# Shaping a minibinder against armadillo repeat-containing protein 8

The target is armadillo repeat-containing protein 8, isoform X1, from the fish Gymnodraco acuticeps, possibly just one domain of it. The site is a largely helical surface mixing aliphatic and polar side chains, which a 79-residue minibinder meets with its first and third helices. All structures and binding effects here are model predictions, not experimental findings.

Target sequence: MLPTCLHTESLLLPLLIRQHIDQIMSSHGKQILQAVTLILEAEHSVEVKEQTLCILANIADGNTAKEILMTNDDMLQKIKYYMGHSNVKLQLAATFCVSNLIWNEEDVQAVVSSDCSPKGQHSSGSQERQDKLREMGFVDILHKLTQASDPNLCDRAKTAMQQYLA

Starting binder: NEFAEEIMDLFDELFDFASTGASEEERDKFAKKMRKKSAKLAKKVDDSDIDEVEKAALKKLQKLFLLMFRVFMAALENQ

Computed backbone of the complex, before any changes:
Amino acid sequence: MLPTCLHTESLLLPLLIRQHIDQIMSSHGKQILQAVTLILEAEHSVEVKEQTLCILANIADGNTAKEILMTNDDMLQKIKYYMGHSNVKLQLAATFCVSNLIWNEEDVQAVVSSDCSPKGQHSSGSQERQDKLREMGFVDILHKLTQASDPNLCDRAKTAMQQYLA
Amino acid sequence: NEFAEEIMDLFDELFDFASTGASEEERDKFAKKMRKKSAKLAKKVDDSDIDEVEKAALKKLQKLFLLMFRVFMAALENQ
């Protein structure tokens, strides 16, 4: 009873959000990423930078944005820079984005689709994303962040590191 | 779902506006309009009898719209 109820509720919420995020990114993704890049490269307040990183974190929950971000090394380097920033709010927002890029959505898809091979993209395998981000140095930064004094940053970093359990 | 379509229309309206060479006065008018439309939709969602899971998803989409709205308006001022 309880596992089934929790399972159903959890799956419905992520699917609803992802479908709409994917629709937004299909229609406006280039424009969104151009604006994000402009803001992250220029001088702006911490508040505007945080809001911009939060946009990235939210869209990274969608499959379309995962593909675009994982093929944009310049953007990935910007995200990594903010994970090492002196301001903890910027670190947290960037870490949320990386956590969503790392996340293994196969568990969710397998439960929703009784038969599946995921319908998702060939590169939707979280292993490929995890391997690339490790090679780019994200795992080393996450490991350091698991020791952060800020409890929210520490907890988010630990959540992301669970996908790299070796 | 009808609320989801209204939210998606807000995204379209934002991005259509961002493609124009709007004056400062036009940006101020647009910002006031979008804040009003966004607040009305949030109240409609809050007052509705739709499922709580669907309501939570709509609220997250609304939050995402507000984030993008603020960032795009800031980006337009820098051009």

Each trial makes substitutions in the best design so far and is compared with it.

## Trial 1: E54D+K60S+M68E

On the binder's third helix, Glu54 grazes target Leu16, Lys60 rests on Ile17, and Met68 lies against Ile32 and Ile55. Predicted binding drops sharply, and the substitutions are discarded. No reliable docking emerges. A carboxylate between two isoleucines is the obvious suspect, though three simultaneous changes prevent a firm assignment.

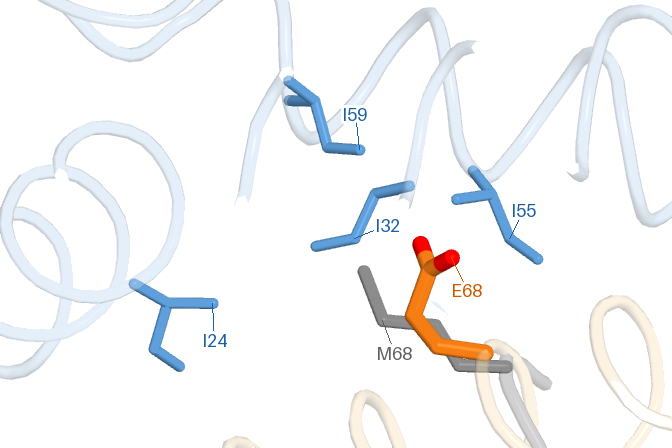
M68E near target Ile24, Ile32, Ile55 and Ile59, with the old side chain gray, the new one orange and target residues blue. These views use one predicted model apiece and draw its polar contacts as dashes; the discussion ignores those that don't recur across predictions.

## Trial 2: N78S

Asn78, near the binder's C-terminus, touches and hydrogen-bonds to His44 in a target loop. Modelled engagement improves, and N78S is kept. Serine only brushes His44, so the hydrogen bond seems dispensable, but the contacts do not explain the gain.

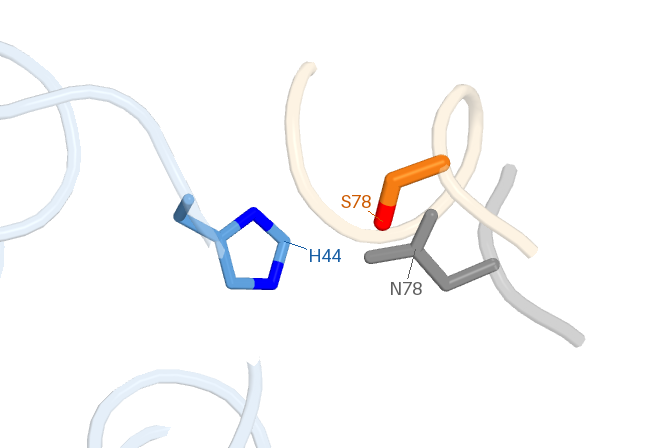
N78S beside target His44.

## Trial 3: F72Y

Phe72, on the third helix, sits against target Ile32 and Ala35. The F72Y variant looks like a much worse binder in the prediction and is dropped. Tyrosine touches Gln31 and Ala35 and hydrogen-bonds to the backbone of Gln31 and Ile32. Those bonds may not repay the cost of desolvating a hydroxyl and losing the packing on Ile32.

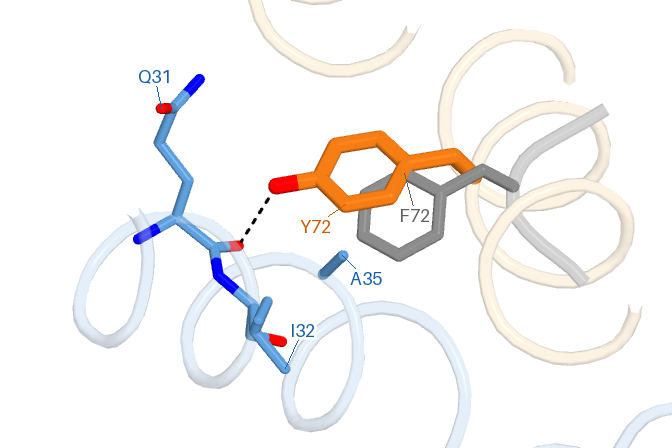
F72Y with target Gln31, Ile32 and Ala35.

## Trial 4: V71H

Neighbouring Val71 nestles against target Gln51, Thr52 and Ile55. The V71H form is predicted to perform far worse, so valine stays. The complex has no dependable arrangement, probably because a larger, polar ring fits poorly in this space.

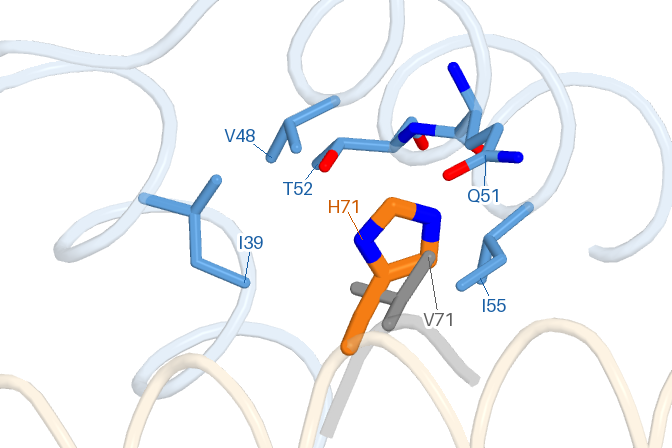
V71H among target Ile39, Val48, Gln51, Thr52 and Ile55.

## Trial 5: R70F

Arg70, also on the third helix, makes no consistent contact with the target. With phenylalanine, predicted binding goes up, and R70F is carried forward. The ring just reaches target Gln51. It may add nonpolar surface at the rim, though so light a contact is a thin explanation.

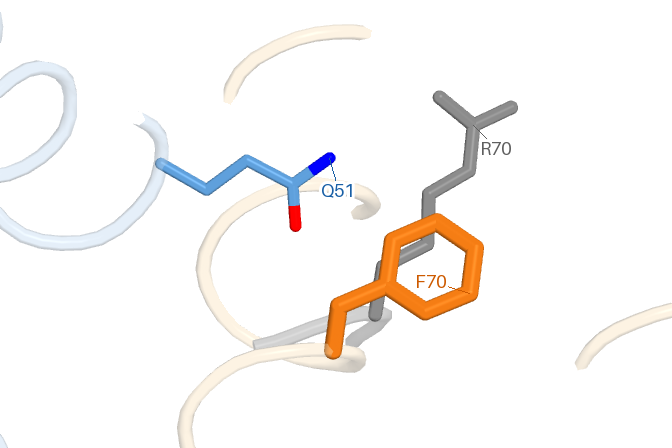
R70F beside target Gln51.

## Trial 6: V53I+L64M

Along the third helix, Val53 contacts target Glu9 and Leu13, and Leu64 lies on Asn58. Computed engagement is greatly reduced, and neither substitution is retained. Ile53 has no lasting contact, Met64 touches Ile21 instead, and binder Val71 loses Thr52. Both changes preserve hydrophobicity, which suggests that shape matters at one or both positions.

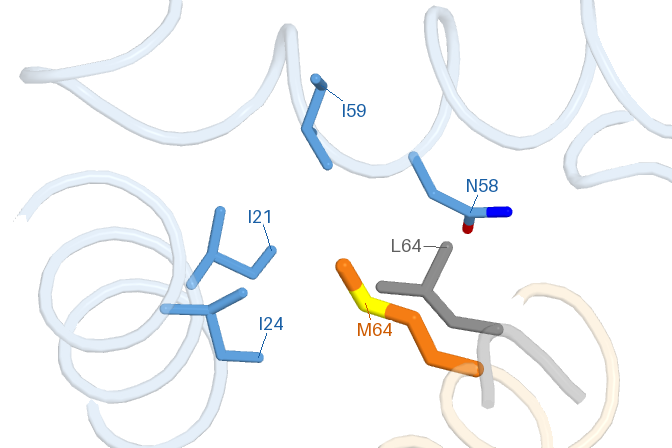
L64M with target Ile21, Ile24, Asn58 and Ile59.

## Trial 7: F15A

Phe15, on the first helix, covers target His28 and Ile32, with a backbone hydrogen bond to Gln31. The F15A variant is expected to be a much poorer binder and is set aside. Alanine keeps that bond and the His28 contact but cannot reach Ile32, so the ring's nonpolar coverage is probably what counts.

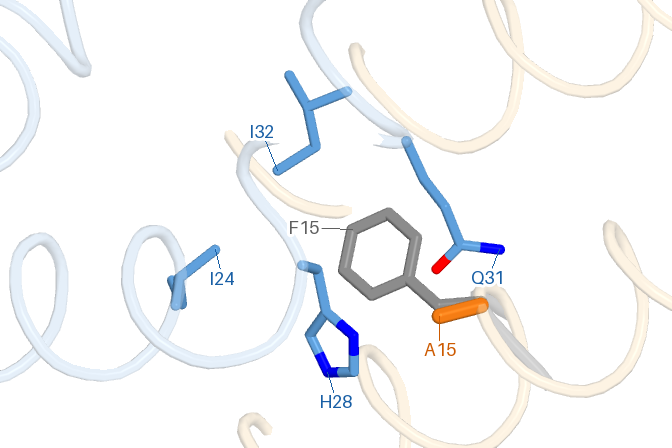
F15A facing target Ile24, His28, Gln31 and Ile32.

## Trial 8: F15W+L61M

Phe15, over target His28 and Ile32, now changes together with third-helix Leu61, which rests on His20. This form does far worse in the model and is not kept. Trp15 contacts His28, Gln31 and Ile32 but loses the backbone hydrogen bond, while Met61 touches His20 and Ile24. Binder Met8 leaves His20, and several contacts appear elsewhere. The indole may be too bulky, although Met61 could share the blame.

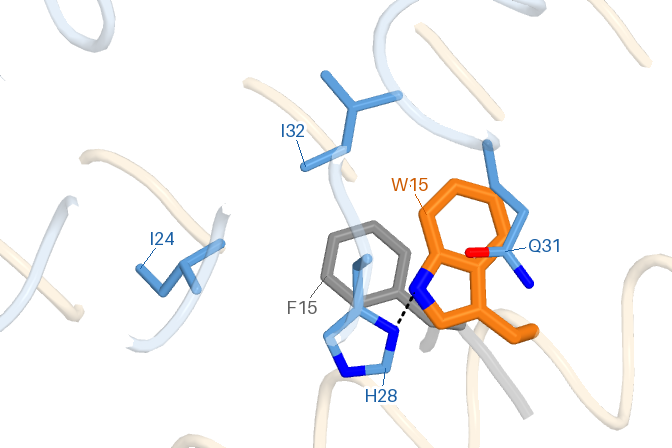
F15W facing target Ile24, His28, Gln31 and Ile32.

## Trial 9: L61Y+L67F

Leu61 touches target His20, and Leu67, further along the same helix, spans Gln51, Cys54 and Ile55. Predicted binding stays put, so both leucines remain. Tyr61 touches Ile17 and His20 and hydrogen-bonds to the latter, while Phe67 keeps leucine's partners. The binder shifts, gaining contacts with target Leu13 but losing first-helix hydrogen bonds to His28 and Gln31. These gains and losses may cancel.

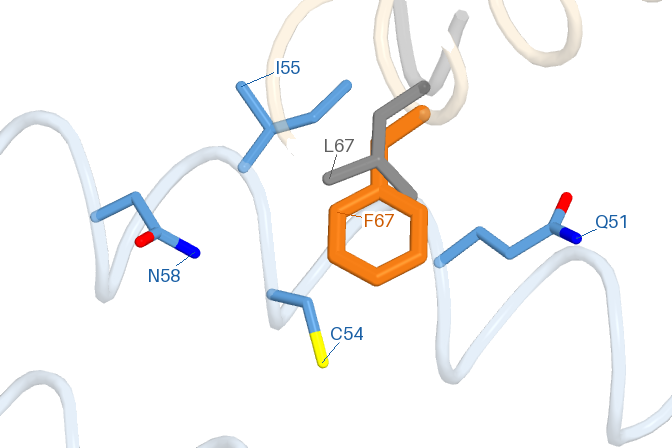
L67F with target Gln51, Cys54, Ile55 and Asn58.

## Trial 10: L61I+L67R

The same leucines change again, one on target His20 and the other on Gln51, Cys54 and Ile55. Modelled engagement improves, and both substitutions are adopted. Ile61 stays on His20. Arg67 retains leucine's contacts and adds hydrogen bonds to Gln51 and Asn58, and the binder gains packing on Leu12, Leu13 and Gln31. Arginine plausibly suits this mixed patch, with an aliphatic stem for packing and a polar tip for the amides, but its effect is not separated from that of Ile61.

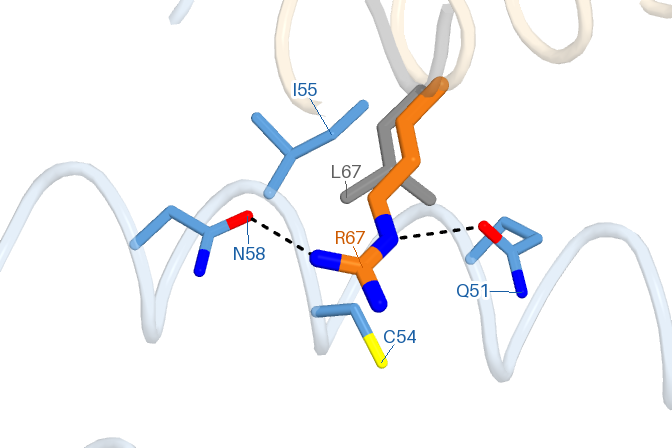
L67R with target Gln51, Cys54, Ile55 and Asn58.

## Trial 11: M8Q+F11K+V71L

On the first helix, Met8 contacts target His20, Gln23 and Ile24, and Phe11 also covers Ile24. Val71 now meets Ile39, Gln51 and Ile55. The variant looks far weaker in the prediction and is abandoned. It finds no convincing placement on the target. Polar groups around Ile24, crowding by Leu71, or both could be responsible.

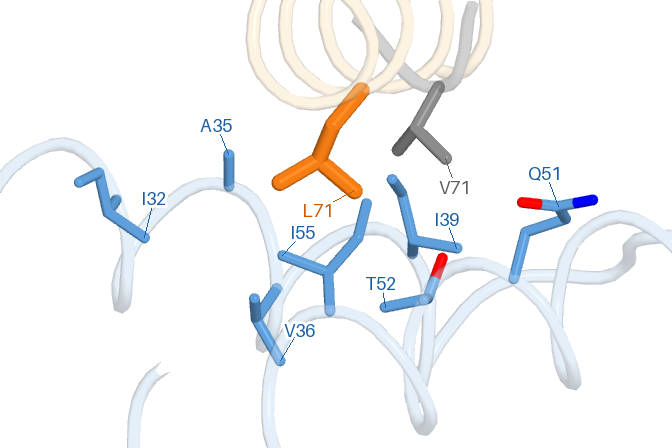
V71L among target Ile32, Ala35, Ile39, Gln51, Thr52 and Ile55.

## Trial 12: S19D

First-helix Ser19 hydrogen-bonds to target Gln31 in the starting design but by now has no stable partner. The S19D form is predicted to perform on a par with the best design so far and is not taken up. Aspartate restores a bond to Gln31, while binder Val71 loses Ile39. A bond at the edge may be worth little when water competes for it.

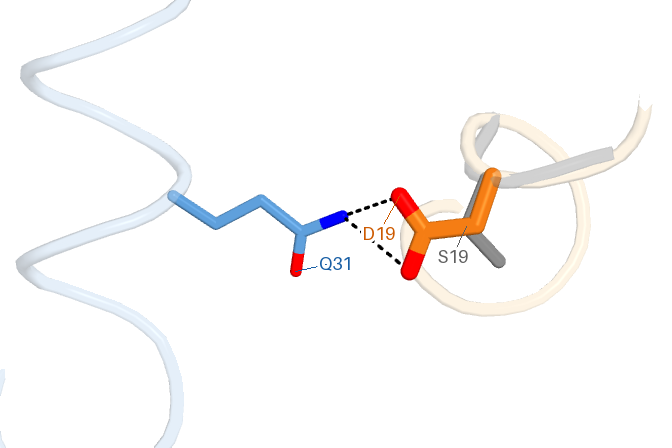
S19D beside target Gln31.

## Trial 13: V53K+F70N+F72T

Val53 lies on target Glu9, Leu12 and Leu13, Phe70 has settled against Glu47, Val48 and Gln51, and Phe72 touches Ala35. Predicted binding falls steeply, and all three substitutions are rejected. Lys53 merely skims Leu16, and neither Asn70 nor Thr72 holds a contact. Other contacts rearrange, with binder Leu64 leaving Asn58. Removing three hydrophobic side chains probably costs too much packing, though their individual shares are unknown.

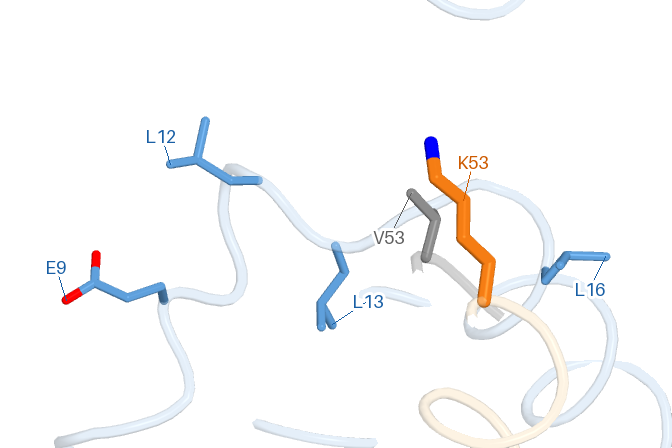
V53K near target Glu9, Leu12, Leu13 and Leu16.

## Trial 14: K60R

Lys60 leans on target Ile17. Computed engagement with arginine is comparable, so lysine stays. Arg60 makes the same contact, presumably because either aliphatic stem serves.

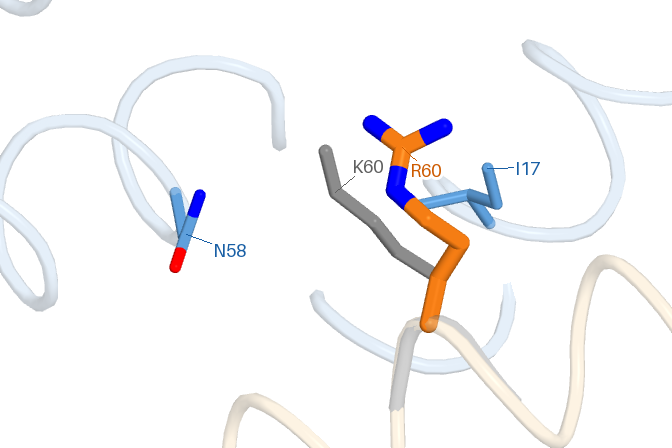
K60R with target Ile17 and Asn58.

## Trial 15: S19D+M68I+A75V

Ser19 has no regular partner, Met68 lies on target Ile32 and Ile55, and Ala75, late in the third helix, touches Ile39. The variant is expected to bind better, and all three substitutions are kept. Ile68 holds methionine's partners, Val75 reaches both Ala35 and Ile39, and Asp19 makes no persistent contact. Nearby, binder Val71 trades Ile39 for Thr52, and Ala74 gains Val48. Since S19D alone changed little, a snugger fit at 68, 75 or both is the likelier cause.

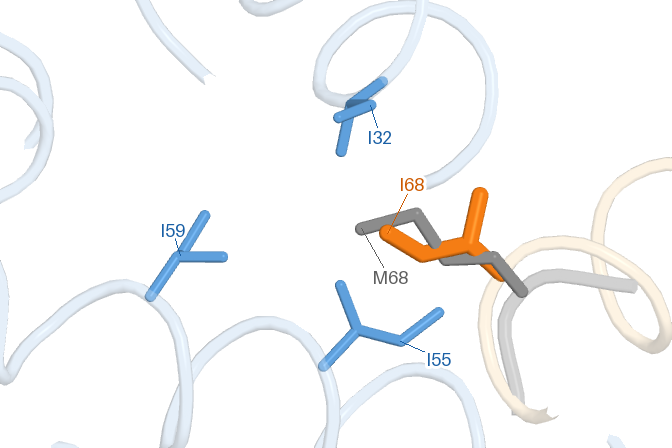
M68I with target Ile32, Ile55 and Ile59.

## Trial 16: F3N

Phe3, at the start of the first helix, has no sustained target contact. The F3N form performs about the same in the model and is not retained. Asn3 is equally uninvolved, which probably explains the result, although binder Met8 and Leu58 pick up target His20.

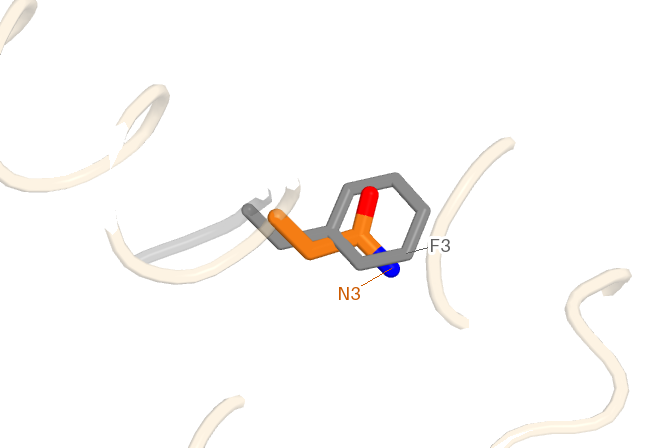
F3N, with no target residue close enough to be drawn.

## Trial 17: D19N

Binder Asp19 has no fixed partner on the target. Predicted binding is essentially unchanged, so aspartate remains. Asn19 brushes target Gln31, which binder Phe72 now also touches. Charge seems to matter little at this position.

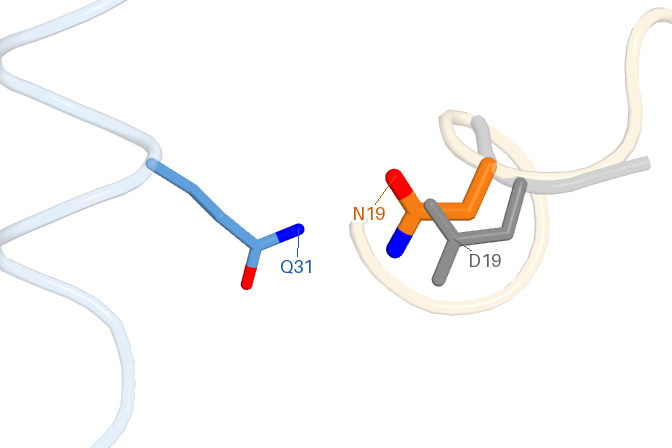
D19N beside target Gln31.

## What this target wants

The best design overall comes from trial 15 and carries S19D+L61I+L67R+M68I+R70F+A75V+N78S. It is predicted to bind far better than the start, with a confidently modelled interface.

Final binder: NEFAEEIMDLFDELFDFADTGASEEERDKFAKKMRKKSAKLAKKVDDSDIDEVEKAALKKIQKLFLRIFFVFMAVLESQ

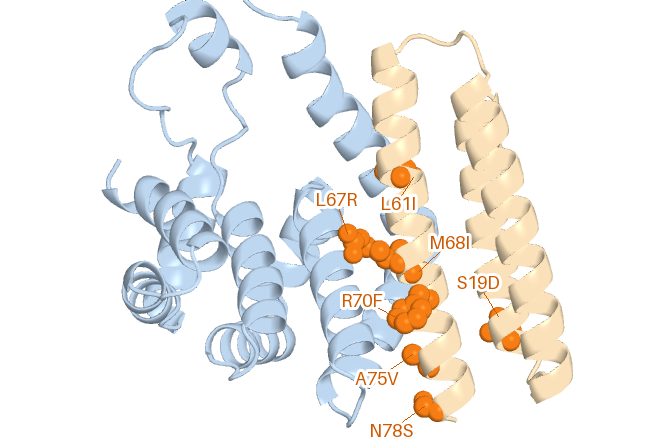
The whole final complex, with the target pale blue, the binder pale orange and side chains that differ from the start as orange spheres.

The predictions favor a closely fitted hydrophobic centre. Binder Phe15 and Ile68 cover target Ile32, while Leu64, Ile68 and Val71 gather on Ile55 and Val75 meets Ala35 and Ile39. Met8 and Phe11 shield Ile24, and Val53 and Ile61 extend the interface over Leu12, Leu13 and His20. Single substitutions argue most directly for phenylalanine at 15, 70 and 72 and for valine over histidine at 71. Support for the other hydrophobic choices rests on contacts and combined changes.

Polar groups are favored where the target offers partners, with binder Arg67 bonding to Gln51 and Asn58, and Asp12 to His28. Position 60 accepts lysine or arginine, serine is preferred to asparagine at 78, and positions 3 and 19 tolerate the changes tried. The predictions discourage putting polar or charged groups into the hydrophobic centre, shrinking Phe15, or giving up nonpolar packing for an extra hydrogen bond.